The target was a probable molybdenum cofactor guanylyltransferase from Omnitrophica bacterium.

Target sequence: MTSQPTGAIFCGGQSRRMGRPKAGIIFPDGAALIEKVYAAMKSVCQTVVLVGHGEGVPERLSGLKRVEDITPGLGPLGALESLLASGLDSHYLIAPCDLPCVTEHVFQYLVSRRYDNRPVVFNNAGTIEPLIGLYPDNLLPAIRQQIKDGRLSMQQLLVKTDTVCIDLPSAYRPLLTNTNTPFELSRVF

Starting minibinder sequence: MSFKKLTKKQYKKYLKLQKESDEGNEAIKKIKEENPGMTEKELRRLHQGLADLYNAGMNAIYRS

A model of the two together, with the target as the first chain:
């Protein structure tokens, strides 16, 4: 029996859309953006944590453990460092908080392809998606060295480690749609 | 199901990208030395800019 990974929703930074935090944007069905990601992630994660100091986390998720950034302003690589340094688990399923169309199917697919010591990420038609992936804790020394060197790219980490890149099935591509502007978000509603 | 190997043409582009990334980091070190009042926040913004360029460069390599 394989154990489920710890889920981690990256909600840090000054991510504001339509004048308010992205995580707290409410859909017509009453669910916040981050709640959709949380619900999808729970199908494969018994435990889900929040990473970073993101504002607008709904009350229903206020009881989740929050992993604080060790060093602010290092982007997603800094968030990944903080997560892995927390010692909460050996394997983490990470996702951003801004996936309004996501369902459990993409996370179930990803987890079914886990490796013990290799990160697993999607190749989405020529674009690597590092913020939706499985990350083992053995990456922590490499992450720390890369931060020390001032190299903050998640892709740089993945190129230099023994990463498994799996092709995203075309049927799943809509599930990874995110909203980056008020116009794009209004089209989801 | 595994990390896609780079073609010879892609690998040549990858080496060029690595060189540009190294040059960018050296330029940031020089800027910091020449501007001792630069805040950590400003410095991190420069490093994040280089990271964005690296990400775009790798995606372009994969598409080529």
């Amino acid at each position: 029996m394989t154990s489920q990974p710890t889920g981690a929703i990256f909600c840090g930074g000054q991510s504001r859309r339509m004048g308010r935090p992205k995580a707290g944007i409410i859909f017509p069905d009453g669910a916040a953006l981050i709640e959709k990601v949380y619900a999808a992630m729970k199908s494969v994660c018994q435990t889900v944590v929040l990473v970073g100091h993101g504002e607008g986390v709904p009350e229903r998720l206020s009881g989740l453990k929050r992993v604080e950034d060790i060093t602010p302003g290092l982007g997603p690589l800094g968030a990944l460092e903080s997560l892995l340094a927390s010692g909460l688990d050996s394997h983490y399923l990470i996702a951003p908080c801004d996936l309004p169309c996501v369902t459990e199917h993409v996370f179930q697919y990803l987890v079914s392809r886990r490796y013990d010591n290799r990160p697993v990420v999607f190749n989405n038609a020529g674009t690597i998606e590092p913020l939706i992936g499985l990350y083992p804790d053995n990456l922590l020394p490499a992450i720390r060295q890369q931060i020390k060197d001032g190299r903050l790219s998640m892709q740089q980490l993945l190129v230099k480690t023994d990463t498994v890149c799996i092709d995203l099935p075309s049927a799943y591509r809509p599930l990874l749609t995110n909203t980056n502007t008020p116009f794009e978000l209004s089209r989801v509603f | 199901m595994s990390f896609k190997k780079l073609t010879k043409k892609q690998y040549k582009k990858y080496l060029k990208l690595q060189k540009e990334s190294d040059e960018g980091n050296e330029a940031i070190k020089k800027i910091k030395e020449e501007n001792p009042g630069m805040t950590e926040k400003e410095l991190r913004r420069l490093h994040q800019g280089l990271a964005d360029l690296y990400n775009a460069g790798m995606n372009a390599i994969y598409r080529s």

All structures and binding effects described here were predicted computationally, not measured.

## Mutant 1: Y54R

According to the structural model, Y54R greatly decreased binding relative to the starting design, which served as the reference. In binder helix 2, Y54 had rested against target S153 and Q156. The mutant could not be placed reliably, suggesting that a flexible, charged side chain was a poor substitute for the ring.

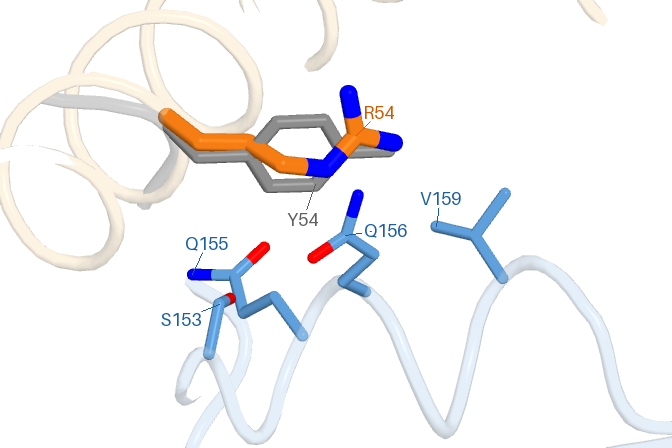
Y54R overlaid on the reference pose, with the old side chain gray, the new one orange and target S153, Q155, Q156 and V159 blue. These views use one predicted model apiece and draw its polar contacts as dashes; the text goes by what most predictions agree on, which may be fewer bonds.

## Mutant 2: Y54N and N55M

With Y54N and N55M introduced, the reference remained by far the better predicted binder. The mutations removed both the ring beside target S153 and Q156 and the neighboring amide that hydrogen-bonded to S153. No dependable binding geometry emerged, and the two effects could not be separated.

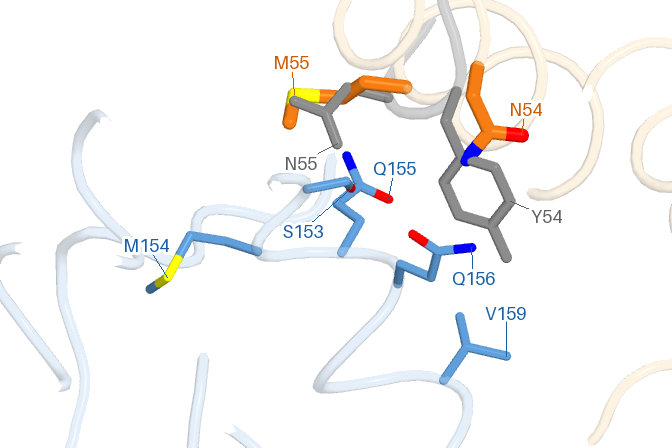
Y54N and N55M overlaid on the reference pose near target S153, Q155 and Q156.

## Mutant 3: F3I

For F3I, the prediction was essentially unchanged binding, and the reference was kept. F3, in the binder's N-terminal loop, had contacted target V159, T163 and C165, whereas isoleucine only grazed V159. Binder R44 also lost contact with target G73. The contacts did not explain why these losses were tolerated.

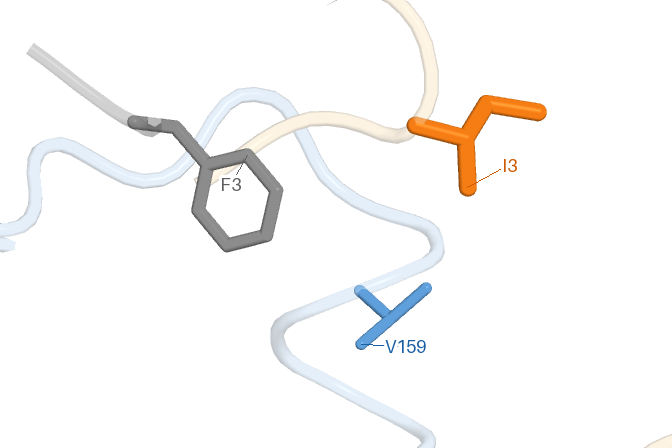
F3I beside target V159, with the reference overlaid on the mutant's pose.

## Mutant 4: Q18N and M58Q

The mutant carrying Q18N and M58Q was a much weaker predicted binder than the reference, with no reliable placement. Binder Q18, in helix 1, had only brushed target Q156 and K160, while M58, in helix 2, lay against target V159. Making that hydrophobic contact polar was a plausible cause, although neither mutation was isolated.

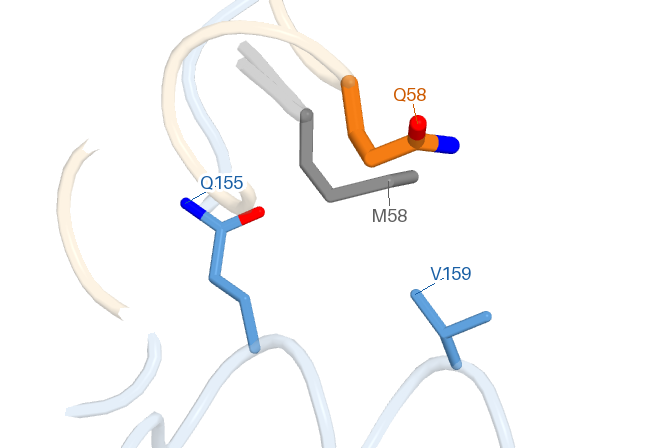
M58Q overlaid on the reference pose near target Q155 and V159.

## Mutant 5: F3P

The model indicated that F3P sharply decreased binding and left the binder's position uncertain. Isoleucine had been tolerated here, so losing the ring's contacts with target V159, T163 and C165 seemed an insufficient explanation. Proline restricts the backbone and lacks an amide hydrogen, either of which may have disturbed the binder's loop.

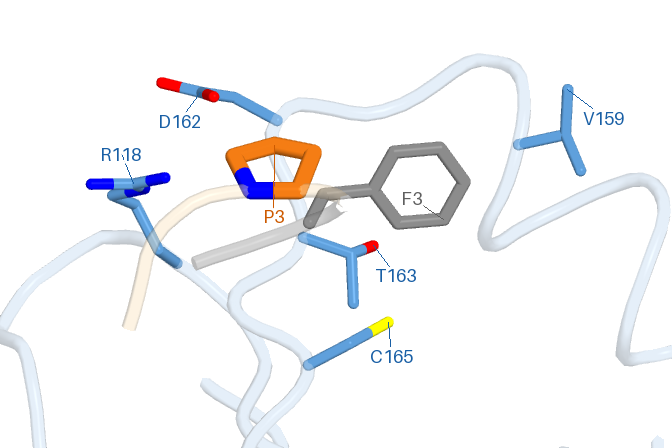
F3P overlaid on the reference pose near target V159, T163 and C165.

## Mutant 6: Y14W and N55D

When Y14W and N55D were combined, the reference was roughly matched in predicted binding and stayed in place. In binder helix 1, W14 preserved the contact with target V159, while D55 in helix 2 retained the hydrogen bond to target S153 and the contact with Q155. Binder F3 gained contacts with target I128 and L158, but binder N59 lost its hydrogen bond to the I128 backbone.

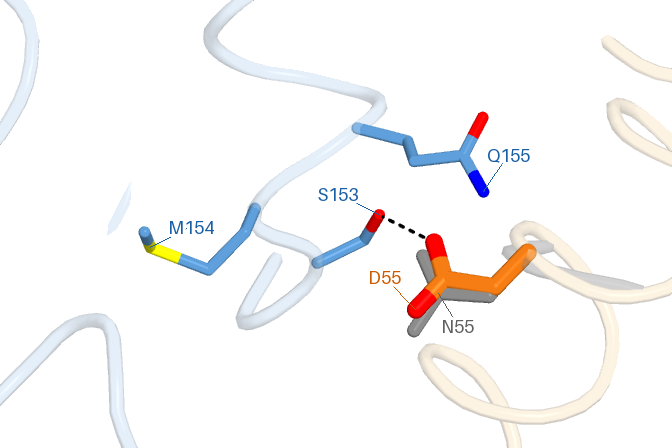
N55D with target S153, M154 and Q155.

## Mutant 7: D22E

The prediction for D22E was a large reduction in binding. In binder helix 1, D22 had formed a salt bridge with target R151. Glutamate kept the charge, yet no trustworthy complex was obtained, suggesting that its extra methylene put the carboxylate in a less suitable position.

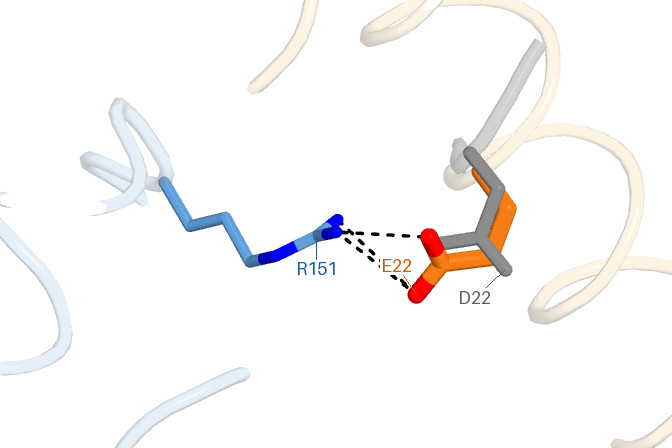
D22E with target R151.

## Mutant 8: Y14I

The Y14I mutant was computed to bind far more weakly than the reference and could not be positioned with confidence. Both tyrosine and tryptophan had reached target V159 from this site. The shorter, β-branched isoleucine may have been unable to span that gap despite being hydrophobic.

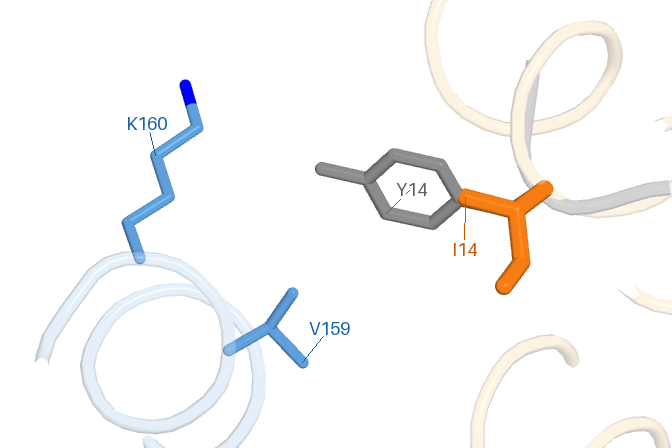
Y14I overlaid on the reference pose near target V159 and K160.

## Mutant 9: Y54F

In the structural model, Y54F decreased binding. Phenylalanine maintained the contacts with target S153 and Q156 and added Q155, but binder S21 lost its hydrogen bond to target R151. The tyrosine hydroxyl may have suited these polar surroundings, although no hydrogen bond had been identified for it.

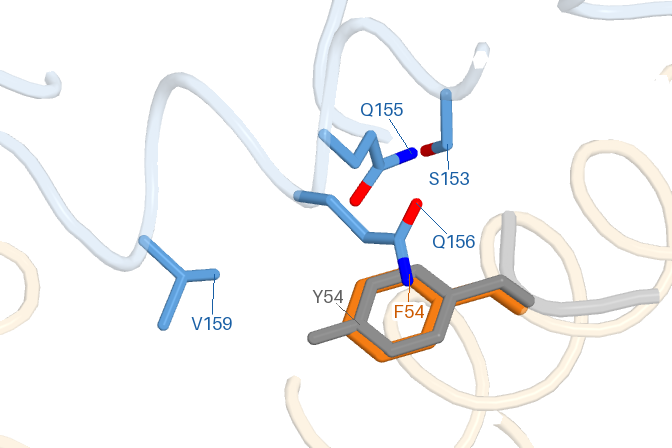
Y54F with target S153, Q155, Q156 and V159.

## Mutant 10: R63L

With R63L in place, the reference was still expected to be the better binder. Near the end of binder helix 2, R63 had contacted target G126 and hydrogen-bonded to T127. Leucine, whose side chain cannot form that bond, only skimmed this loop. Hydrogen bonds from binder S21 to target R151 and from binder N59 to target I128 also disappeared.

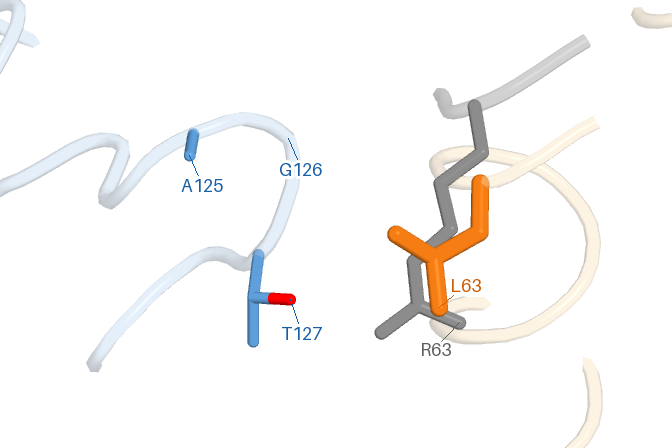
R63L with target A125, G126 and T127.

## Mutant 11: Y54L

For Y54L, the predicted effect was a steep loss of binding, with no well-defined complex. Leucine fared worse than phenylalanine had, suggesting that the surface formed by target S153 and Q156 favored a flat aromatic ring over hydrophobic bulk alone.

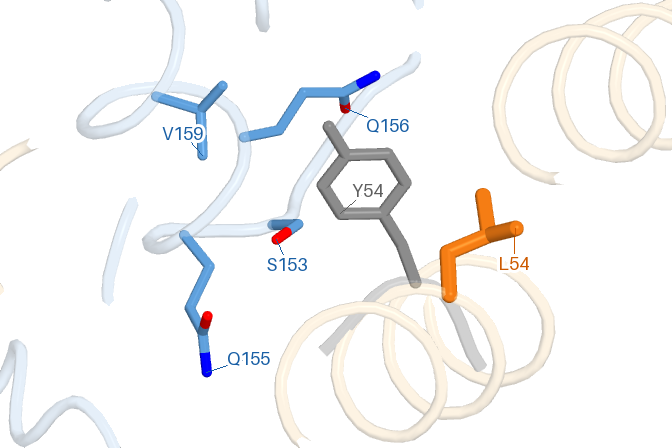
Y54L overlaid on the reference pose near target S153, Q155, Q156 and V159.

## Mutant 12: N55D

The N55D mutant was a stronger predicted binder and became the reference. Like asparagine, aspartate hydrogen-bonded to target S153 and lay against Q155. The gain may therefore have come from a charged carboxylate accepting that bond more strongly. Comparison with mutant 6 implied that Y14W had offset this benefit.

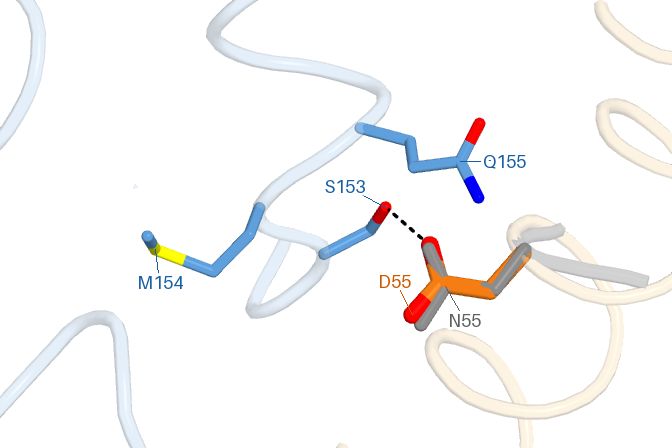
N55D with target S153, M154 and Q155.

## Mutant 13: H47K

According to the model, H47K left binding about the same as in the N55D reference, and it was not retained. In binder helix 2, lysine kept histidine's contacts with target G150 and L152 but lost the hydrogen bond to the G150 backbone. That bond appeared dispensable, or its loss was compensated.

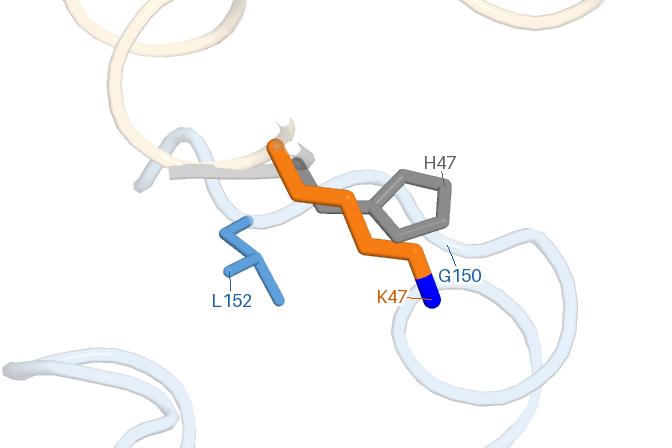
H47K with target G150 and L152.

## Mutant 14: N59F

Once N59F was introduced, the reference was much the better predicted binder. In binder helix 2, N59 had touched target T127 and hydrogen-bonded to Q155 and the I128 backbone. Phenylalanine could supply neither bond and may have crowded the site, consistent with the lack of a credible bound arrangement.

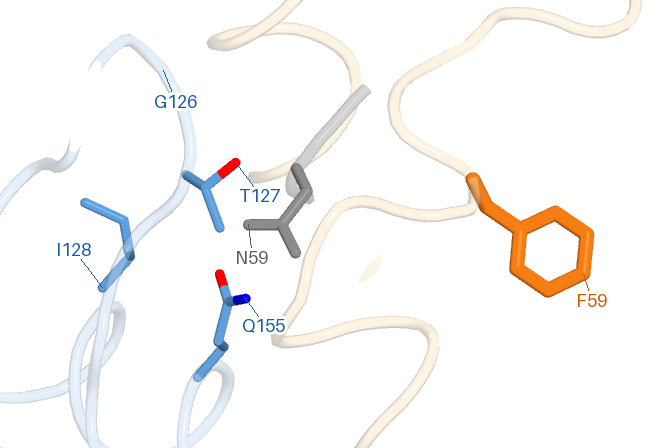
N59F overlaid on the reference pose near target G126, T127, I128 and Q155.

## Mutant 15: F3Y

The prediction for F3Y was no appreciable change in binding, so it was not carried forward. Tyrosine preserved the contacts with target V159, T163 and C165 and the reference's backbone hydrogen bond to T163, while also reaching I128 and L158. Binder Y54 gained contact with target Q155. As with F3I, the extent of contact here did not track the outcome.

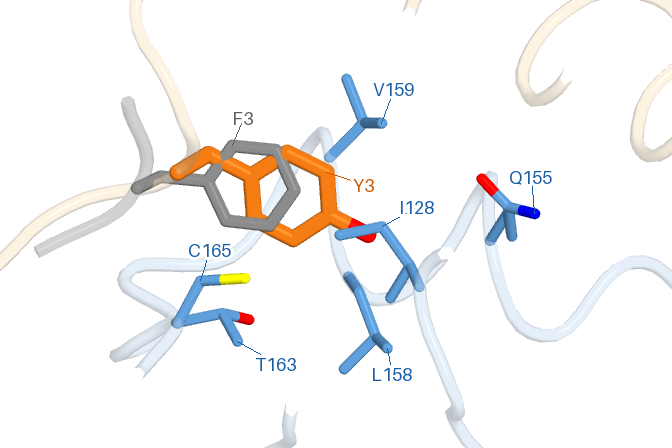
F3Y with target I128, L158, V159, T163 and C165.

## Mutant 16: M1W and Q48W

The mutant carrying M1W and Q48W was little different from the reference in predicted binding and was set aside. Both original residues had made only marginal contact. Binder W1 lay against target C165 and formed a backbone hydrogen bond with it, while W48 in helix 2 met target R16 and L152. Binder S21 gained a hydrogen bond to target Q156, but binder Y54 lost contact with target S153, possibly offsetting the additions.

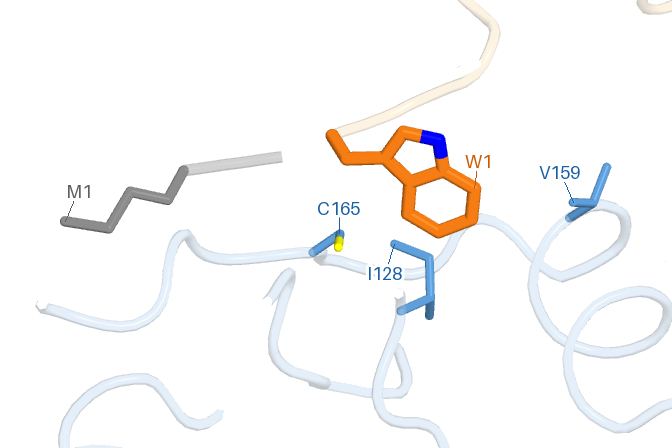
M1W near target I128, V159 and C165, with the reference overlaid on the mutant's pose.

## Mutant 17: S21D and R44N

In the model, S21D and R44N together increased binding, and both joined N55D in the reference. In binder helix 1, D21 replaced serine's hydrogen bond to target R151 with a salt bridge and added a hydrogen bond to Q156. In helix 2, N44 stayed against target L74 but lost arginine's hydrogen bond to the P72 backbone. The new charge pairing was a plausible contributor, but neither mutation was tested alone.

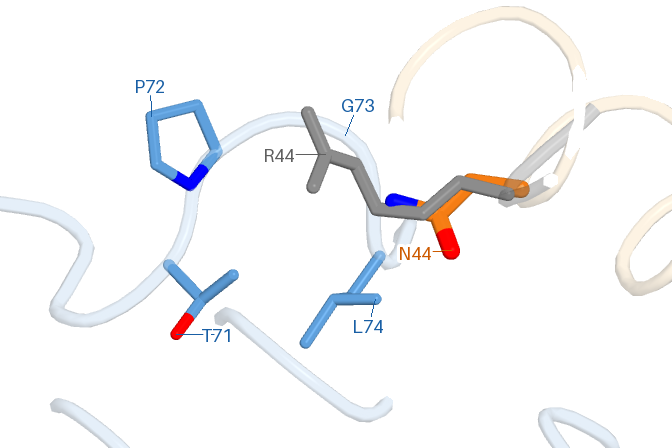
R44N with target T71, P72, G73 and L74.

## Mutant 18: H47R

With H47R added, the reference was outperformed in predicted binding, and the mutation was kept. Arginine retained the contacts with target G150 and L152 without histidine's hydrogen bond, while binder N25 gained a hydrogen bond to the target D149 backbone. Because lysine had brought no gain in the earlier reference, positive charge alone seemed insufficient. The broader guanidinium group or the new N25 bond may have contributed.

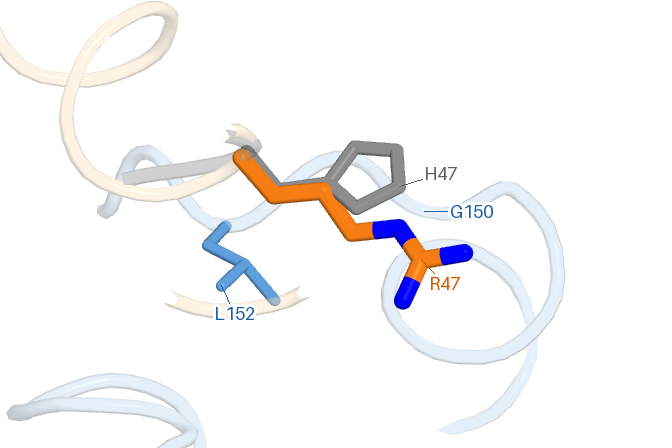
H47R with target G150 and L152.

## Final design and target preferences

The best design combined S21D, R44N, H47R and N55D. It was predicted to bind far better than the starting design, with a confidently modelled interface.

Final sequence: MSFKKLTKKQYKKYLKLQKEDDEGNEAIKKIKEENPGMTEKELNRLRQGLADLYDAGMNAIYRS

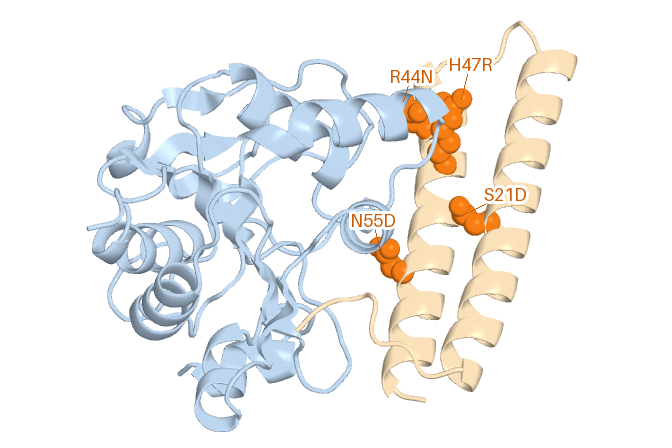
The final complex, with the target pale blue, the binder pale orange and side chains differing from the start shown as orange spheres.

The predictions favored short acidic side chains on the binder facing the target's R151–S153 loop: D21 and D22 paired with R151, and D55 hydrogen-bonded to S153. They also favored binder R47 against target G150 and L152, and binder Y54 against target S153 and Q156. Along target G126–I128, the hydrogen-bonding binder residues N59 and R63 were preferred to the hydrophobic replacements tried. Target V159 was covered by the binder's aromatic Y14 and nonpolar M58 and F3, with isoleucine or tyrosine also accepted at position 3. Binder N25, A51 and Y62 made contacts but were never varied.

The predictions argued against replacing binder Y54, especially with a nonaromatic residue, and against proline at position 3, isoleucine at 14, glutamate at 22, phenylalanine at 59 and leucine at 63. A polar residue at 58 was also suspect, although it was tested only in combination. Larger aromatic side chains at positions 1, 3 and 48 added contacts without improving predicted binding.